User: Picture the surface this nanobody covers: a patch of helix, strand and loop where positive and negative side chains sit beside greasy and aromatic ones. The target is a DUF2493 domain-containing protein from a Nitrospiraceae bacterium. Both chains are numbered sequentially, without an antibody scheme.
Target sequence: MMWYLVSGSRDFPDESLVRETIRRVVQSTDTLLHGGARGVDTWCAEEAKQCGATVLHRPARWETYGRSAGMQRNTDMLKEVVEQADPYHVFLFWDGQSRGTAHMLLMVRKRKLPHTLILPE
Starting nanobody: QVKLEESGGGLVQAGGSLRLSCAASERLSGNASMAWFRQAPGAEREFVAVIYSINGRTYYADSVKGRFTISRDNAKVTVYLQMNNLKREDTAVYFCAVRLLFRRAERPEYYDYWGQGTQVTVSS

Computed backbone of the complex, before any changes:
Amino acid sequence: MMWYLVSGSRDFPDESLVRETIRRVVQSTDTLLHGGARGVDTWCAEEAKQCGATVLHRPARWETYGRSAGMQRNTDMLKEVVEQADPYHVFLFWDGQSRGTAHMLLMVRKRKLPHTLILPE
Amino acid sequence: QVKLEESGGGLVQAGGSLRLSCAASERLSGNASMAWFRQAPGAEREFVAVIYSINGRTYYADSVKGRFTISRDNAKVTVYLQMNNLKREDTAVYFCAVRLLFRRAERPEYYDYWGQGTQVTVSS
């Protein structure tokens, strides 16, 4: 039983790589946590549902945090998975440019959390 | 520097079983995966099976599904391929491979280290 936190670039160019990764890794007994953004988050959530896994959505709170809502959501999701799950793993699908995914990558590396970075082929 | 050493190949009658082993010279990161490929004479290397280090999940080529089992020693850097109900078309050199980065498992060009191969020959 594993928790997966997924984060990725909204414009990540390889949808099939994202979906294949989730299909190959996620099992029906697992949980997938995502932020609900278009692109990677949506693709991961759809594939995890098809695998029968539990899918948890954590939207950004724009009314509370304004422009920093995405970063706050990322911080909150990491806190949740670290506190609630054993074991867990973070998947980052990054186009090399998007700032939201870069922020998540910085946090997971600074704290030495278990993660996989996936770039376009 | 990662060196891979396969063992366990040989001659076996159709319907028989064989178990291959592959030892890596060092422990691999959690993103790495170990896989088996095979190559018949005059053919390209063909994906057989992969085991994912993250969660131990396995994936197989359709041609071997239900007959072959990939597994791993949790305390060691050894991967195994149990081959049951062997057929003449399974005759090939079997290669162990390691992929350091998480990529598509079936593409041999994504694998960074390869063993020398072990011959499996299935007779009638």
What does each side bring to the contact?

Advisor: The target offers Arg23 and Arg24 on a helix, the acids Asp14, Glu20 and Glu121, and a strand region with Tyr4, His89, Phe91 and Thr116. The nanobody meets them with CDR1, CDR2 and CDR3. Everything here, structures and binding outcomes alike, is computed; no laboratory affinity measurements support it.

User: Round one is I54V. In the parent, the binder's CDR2 residue Ile54 packs on the target's His89 and Phe91. Does trimming it matter?

Advisor: I54V is predicted to be harmful, so the parent stays. The model doesn't place the variant reliably, so its new contacts can't be read. Valine is smaller and may fill this greasy spot less well, though that is only an inference.

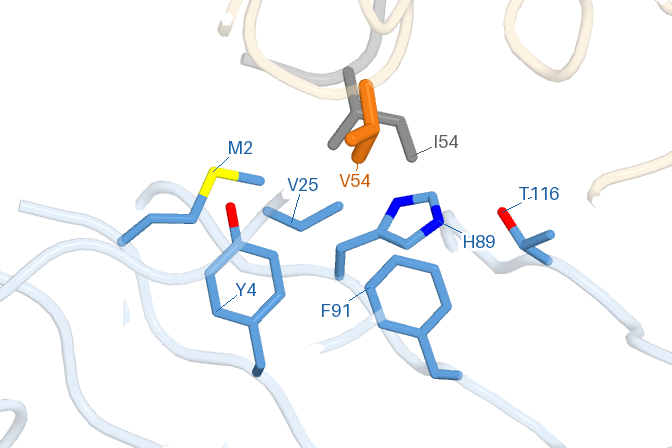
Close-up of I54V, with the old side chain gray, the new one orange, and target residues Met2, Tyr4, Val25, His89, Phe91 and Thr116 blue. Throughout, dashed lines are the polar contacts of just the one model drawn; only those that persist from model to model count as bonds in the text.

User: Next, A105S on the same parent. The binder's Ala105, in CDR3, makes only slight contact with the target's Arg24. Would a small polar group help?

Advisor: By the score, A105S is inferior, and the parent is kept. Again the predicted complex is too uncertain to show what Ser105 touches. The contacts don't explain the result.

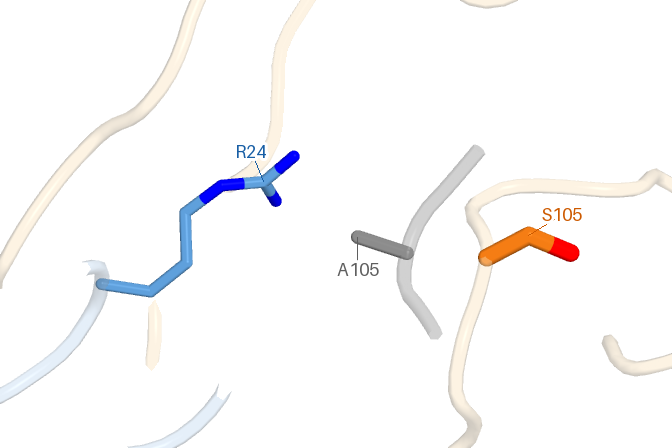
A105S laid onto the earlier design's pose, beside the target's Arg24.

User: Now Y59F. Tyr59, in the binder's CDR2, hydrogen-bonds to the target's Arg24 and packs on it. The mutation removes just the hydroxyl.

Advisor: This one is superior by the score, and Y59F becomes part of the parent. Phe59 still packs on Arg24 but has no hydrogen bond. The aromatic ring probably supplies the useful contact; why losing the hydroxyl should improve matters isn't clear from the contacts.

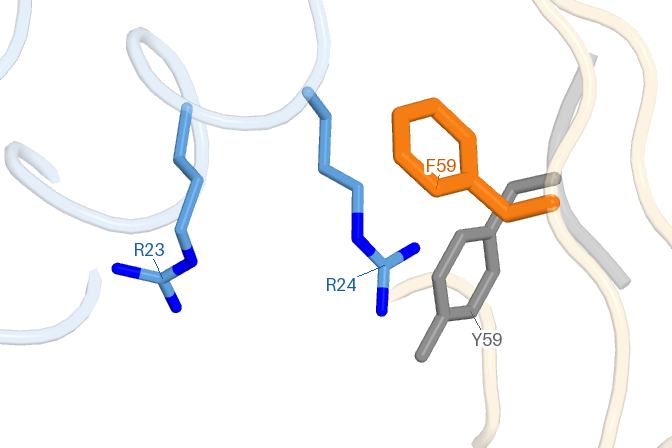
Close-up of Y59F with target residues Arg23 and Arg24.

User: On that new parent, consider E106Q. The binder's Glu106, in CDR3, forms a salt bridge with Arg24 but also lies close to Glu20, a like charge on the target. Is neutral better?

Advisor: E106Q is predicted to be very harmful; the parent is unchanged. No trustworthy pose emerges for Gln106. Glutamine has no charge, so it can't keep the salt bridge with Arg24, and that loss likely outweighs any relief near Glu20.

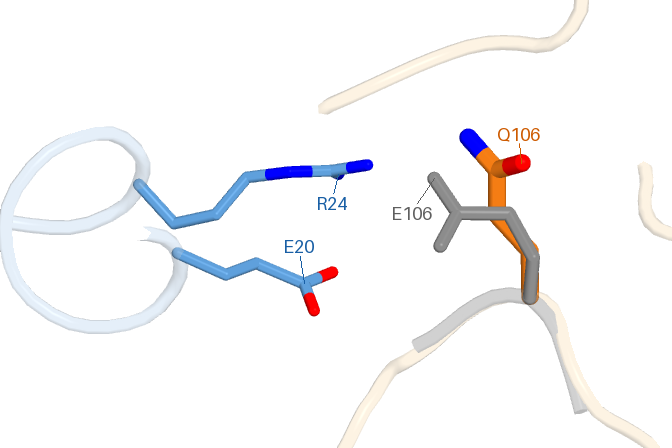
Close-up of E106Q with target residues Glu20 and Arg24.

User: And E106G, which takes away the whole side chain, with its Arg24 salt bridge and its awkward closeness to Glu20?

Advisor: Far inferior by the score, so Glu106 remains in the parent. The variant's placement is uncertain here too. Glycine offers no side chain to pair with Arg24, which probably accounts for much of the loss.

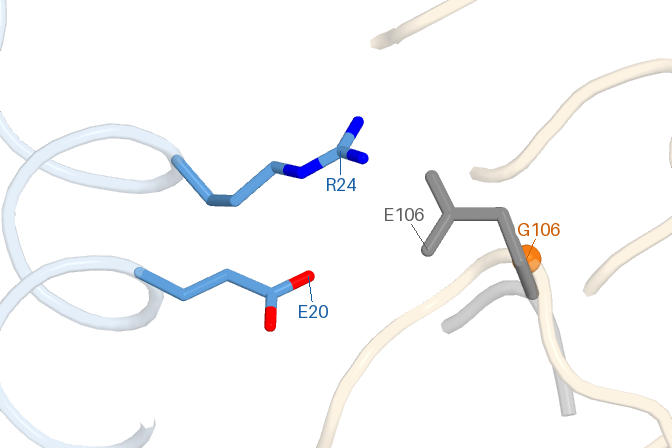
Close-up of E106G with target residues Glu20 and Arg24.

User: Turn to Y52R. Tyr52, in CDR2 of the binder, hydrogen-bonds to Arg24 and packs on it. Arginine is longer and positively charged.

Advisor: The prediction is strongly harmful, and the parent keeps Tyr52. The contacts of Arg52 can't be read with confidence. A likely reason is charge: a binder arginine would be placed near the target's own Arg24, and like charges repel.

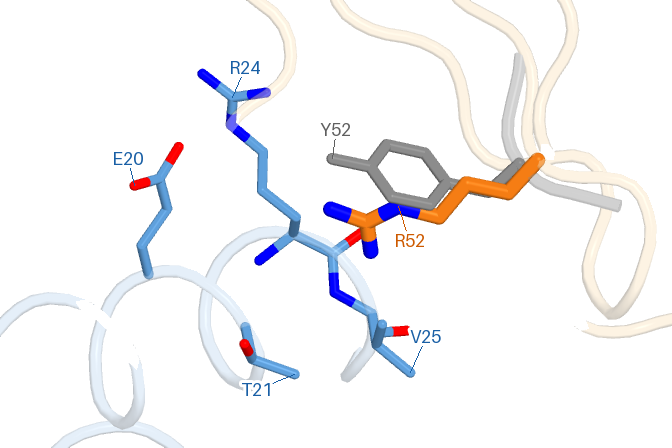
Y52R laid onto the earlier design's pose, with target residues Glu20, Thr21, Arg24 and Val25.

User: What about Y52F, then? It keeps the ring that packs on Arg24 but drops the hydroxyl, as Y59F did nearby.

Advisor: Y52F is far inferior to the parent by the score, and it isn't carried forward. The modelled interface is not dependable. Phenylalanine can't replace the side-chain hydrogen bond to Arg24, so the hydroxyl probably matters at 52 in a way it doesn't at 59.

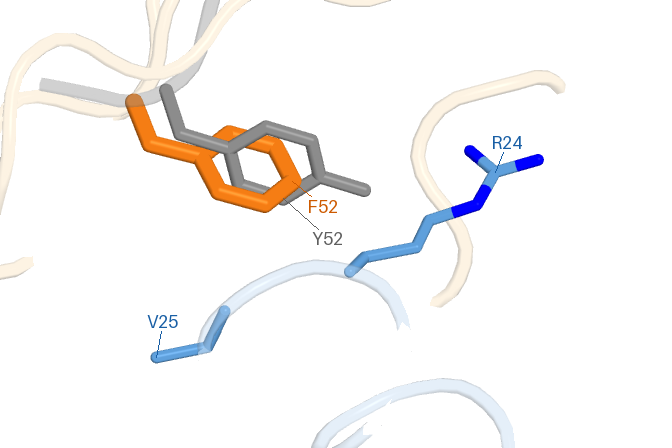
Close-up of Y52F with target residues Arg24 and Val25.

User: Now F102W in CDR3. The binder's Phe102 packs on Thr21, Val25, Phe91, Thr116 and Ile118 of the target. Is there room for a larger ring system?

Advisor: F102W is predicted to be helpful and joins the parent. Trp102 packs on the same five residues and adds a hydrogen bond to Thr21. Tryptophan combines a broad aromatic surface with a polar NH group, which likely suits this mixed pocket.

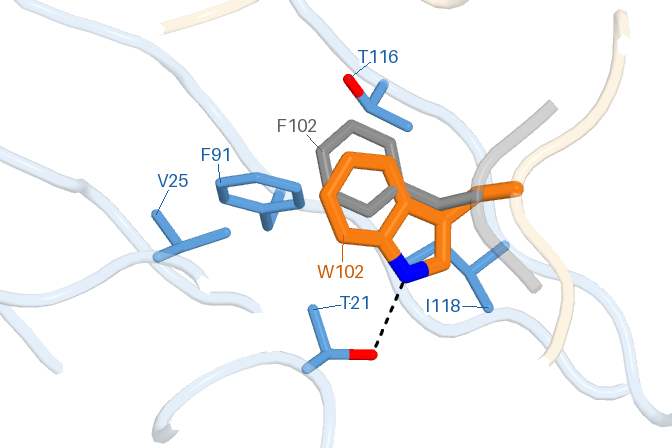
Close-up of F102W with target residues Thr21, Val25, Phe91, Thr116 and Ile118.

User: With Trp102 in place, try F59I. Phe59 packs on the target's Arg24; isoleucine is greasy too, but has no ring.

Advisor: By the score, it is far inferior, so Phe59 stays in the parent. The pose is too doubtful to list new contacts. Isoleucine lacks an aromatic face to set against the arginine, a plausible reason given that both tyrosine and phenylalanine pack there.

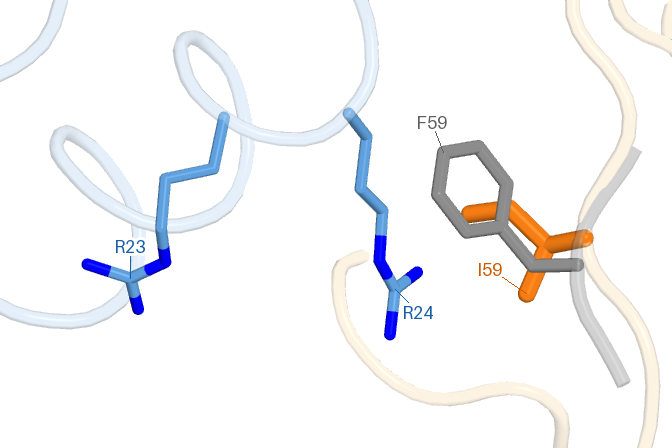
Close-up of F59I with target residues Arg23 and Arg24.

User: Let me bring back I54V, now on the parent with Phe59 and Trp102. Ile54 still packs on His89 and Phe91.

Advisor: This time the mutation is predicted to be harmless: about level with the parent, which is retained. Val54 packs on His89 but no longer on Phe91, while the binder's Asn55 gains a hydrogen bond to Tyr4. The smaller side chain would account for the lost packing, and its cost seems to depend on the rest of the design.

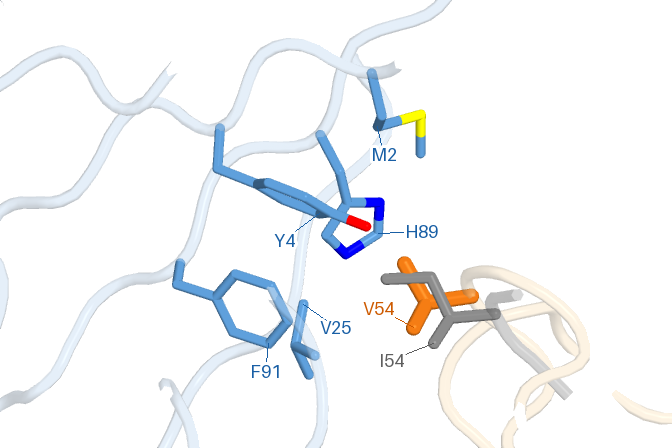
Close-up of I54V in the later parent, with target residues Met2, Tyr4, Val25, His89 and Phe91.

User: Next is A105R. Ala105 has only marginal contact with Arg24, and there is an acid, Glu20, in the neighbourhood.

Advisor: A105R is predicted to be harmful, and the parent stands. Arg105 makes only slight contact with Glu20. Asn55 gains a hydrogen bond to Tyr4 and Arg104 gains packing on Glu20, but Trp102 loses packing on Phe91, Arg103 loses packing on Glu121, and Arg104 loses its backbone hydrogen bond to Glu121. The large, charged side chain may disturb its CDR3 neighbours without earning a strong contact itself.

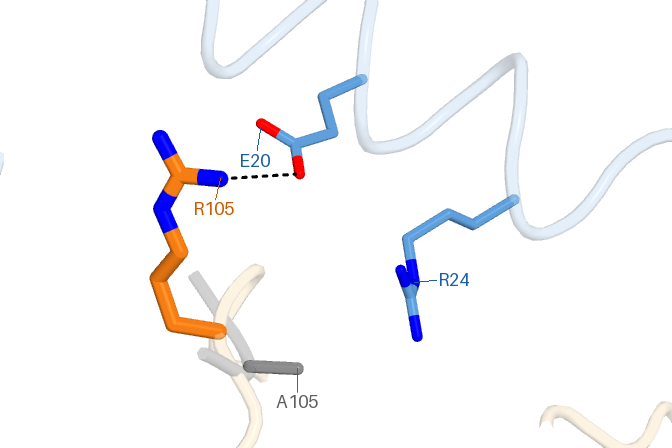
Close-up of A105R with target residues Glu20 and Arg24.

User: In CDR1, N31S. The binder's Asn31 hydrogen-bonds to the backbone of His115 and to Thr116, and packs on Thr116. Can a shorter polar residue do that job?

Advisor: Yes, and the variant is superior by the score, so Ser31 enters the parent. It keeps every one of those contacts. Serine is small and polar enough to serve here, but the unchanged contacts don't explain the gain.

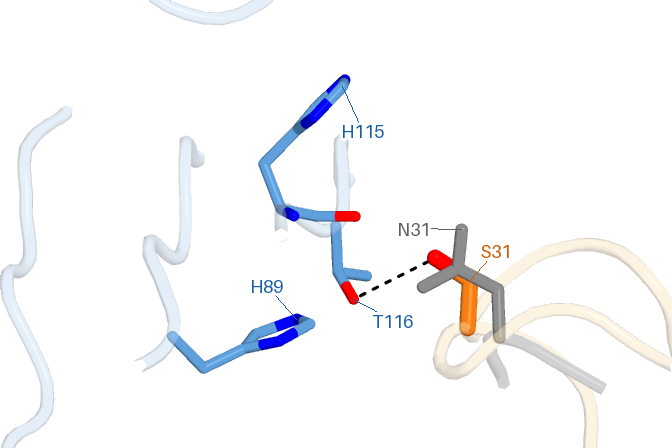
Close-up of N31S with target residues His89, His115 and Thr116.

User: On that parent, R57Q. Arg57, in CDR2, hydrogen-bonds to the backbone of the target's Arg23 and Arg24, and packs on Arg24 and Gln27.

Advisor: R57Q is inferior by the score and is left behind. Gln57 hydrogen-bonds to Gln27 and packs on it, and Asn55 gains a hydrogen bond to Tyr4, but the contacts with Arg23 and Arg24 vanish. Glutamine is shorter, which probably limits its reach.

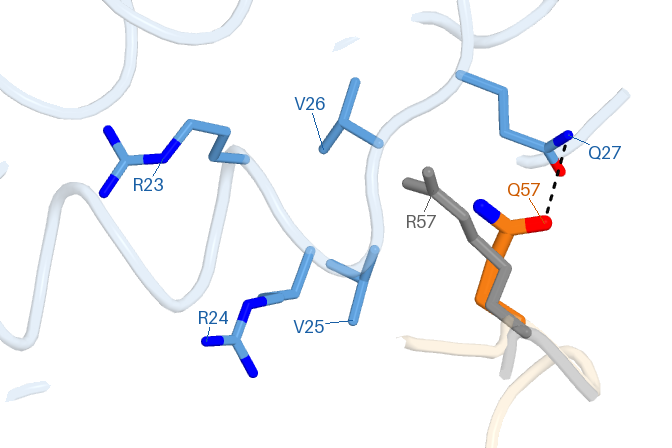
Close-up of R57Q with target residues Arg23, Arg24, Val25, Val26 and Gln27.

User: Back to position 54, with I54A. Ile54 packs on His89 and Phe91; alanine keeps only a stub.

Advisor: It is predicted to be very harmful, and the parent keeps Ile54. No dependable set of contacts comes with Ala54. So small a side chain probably leaves too little greasy surface against His89 and Phe91.

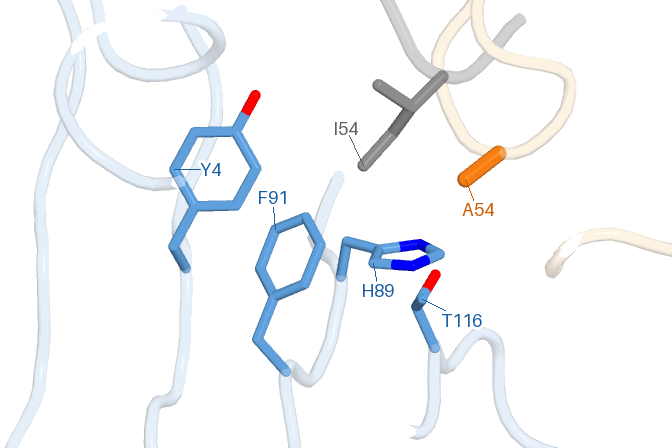
Close-up of I54A with target residues Tyr4, His89, Phe91 and Thr116.

User: And I54V once more, now that Ser31 is present? The starting contacts are the same: His89 and Phe91.

Advisor: It makes next to no difference by the score, and Ile54 stays. Val54 packs on both His89 and Phe91, and Asn55 gains a hydrogen bond to Tyr4. Valine is still branched and greasy, which likely lets it stand in for isoleucine here.

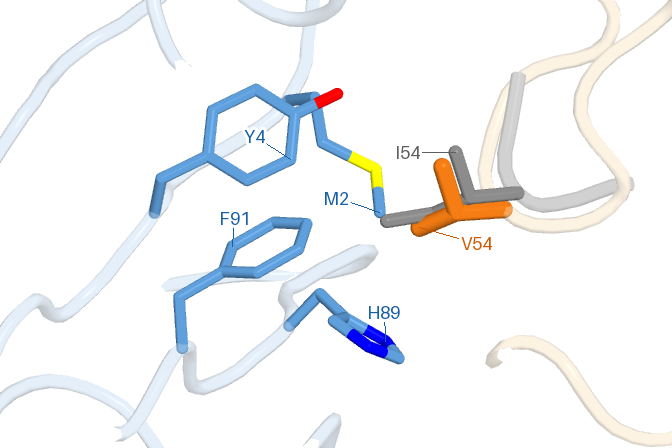
Close-up of I54V in the parent carrying Ser31, with target residues Met2, Tyr4, His89 and Phe91.

User: Then W102T. Trp102 hydrogen-bonds to Thr21 and packs on Thr21, Val25, Phe91, Thr116 and Ile118. Threonine is polar and much smaller.

Advisor: W102T is far inferior by the score, so the parent keeps Trp102. Its pose can't be trusted in detail. Threonine has no aromatic ring and far less surface to cover those five residues, a likely cause of the drop.

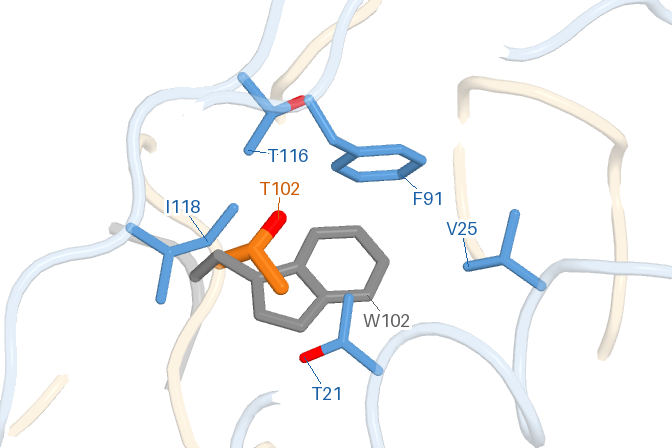
Close-up of W102T with target residues Thr21, Val25, Phe91, Thr116 and Ile118.

User: What of I54W, which puts a bulky aromatic where Ile54 packs on His89 and Phe91?

Advisor: The mutation is predicted to be strongly harmful, and the parent is unchanged. The model gives no firm placement for Trp54. Tryptophan is much larger than isoleucine, so it may simply be too big for this spot.

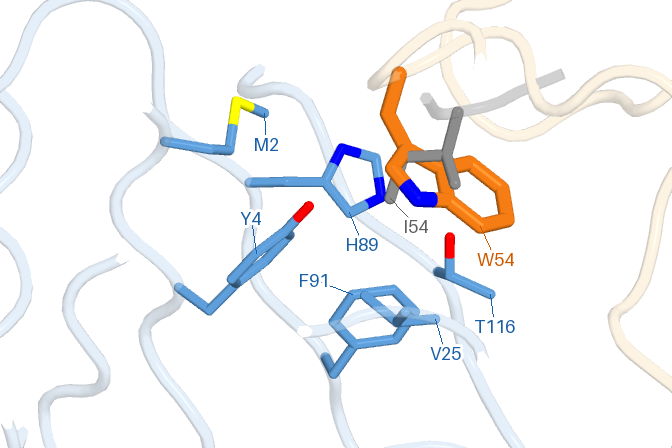
Close-up of I54W with target residues Met2, Tyr4, Val25, His89, Phe91 and Thr116.

User: Which design stands best, and what does this target want from a binder?

Advisor: The best is the parent carrying Y59F + F102W + N31S, each of which helped when added singly. Together they are far superior to the start by the score, though the modelled interface is only moderately confident.
Best design: QVKLEESGGGLVQAGGSLRLSCAASERLSGSASMAWFRQAPGAEREFVAVIYSINGRTFYADSVKGRFTISRDNAKVTVYLQMNNLKREDTAVYFCAVRLLWRRAERPEYYDYWGQGTQVTVSS

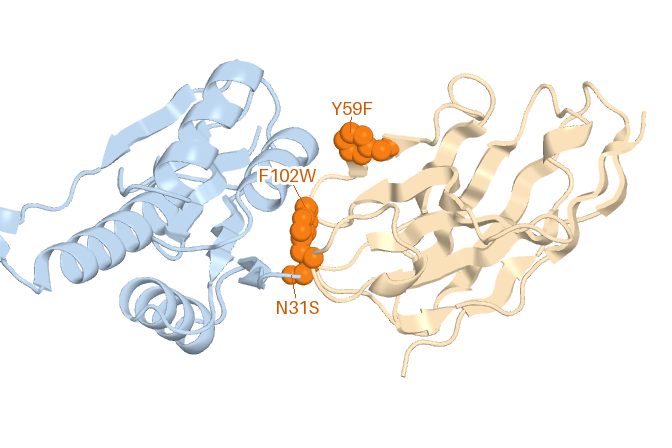
The whole complex, target pale blue and nanobody pale orange, with the changed side chains at 31, 59 and 102 as orange spheres.

The predictions favor two aromatic residues at the target's Arg24, with different needs: Tyr52 should keep its hydroxyl, while position 59 does better as phenylalanine and poorly as isoleucine. Glu106 should keep its negative charge for Arg24, and Arg57 its reach to the backbone of Arg23 and Arg24. At 102, a broad aromatic covers the pocket around Thr21, Val25 and Phe91, with tryptophan ahead of phenylalanine and threonine far behind.

Position 54 wants a mid-sized, branched greasy residue against His89 and Phe91. Isoleucine is the safe choice; valine hurt in the starting design but was harmless in later parents, and alanine and tryptophan both fared badly. Small, polar serine is favored at 31. Alanine is best left at 105, where both serine and arginine did worse.

Arg104 forms salt bridges with Asp14, Glu20 and Glu121, and Tyr110 hydrogen-bonds to Glu121. Neither was varied, so their importance is inferred from contacts alone. Above all, avoid placing positive charge at 52 near Arg24, neutralizing Glu106, or shrinking the side chains that fill the greasy pocket.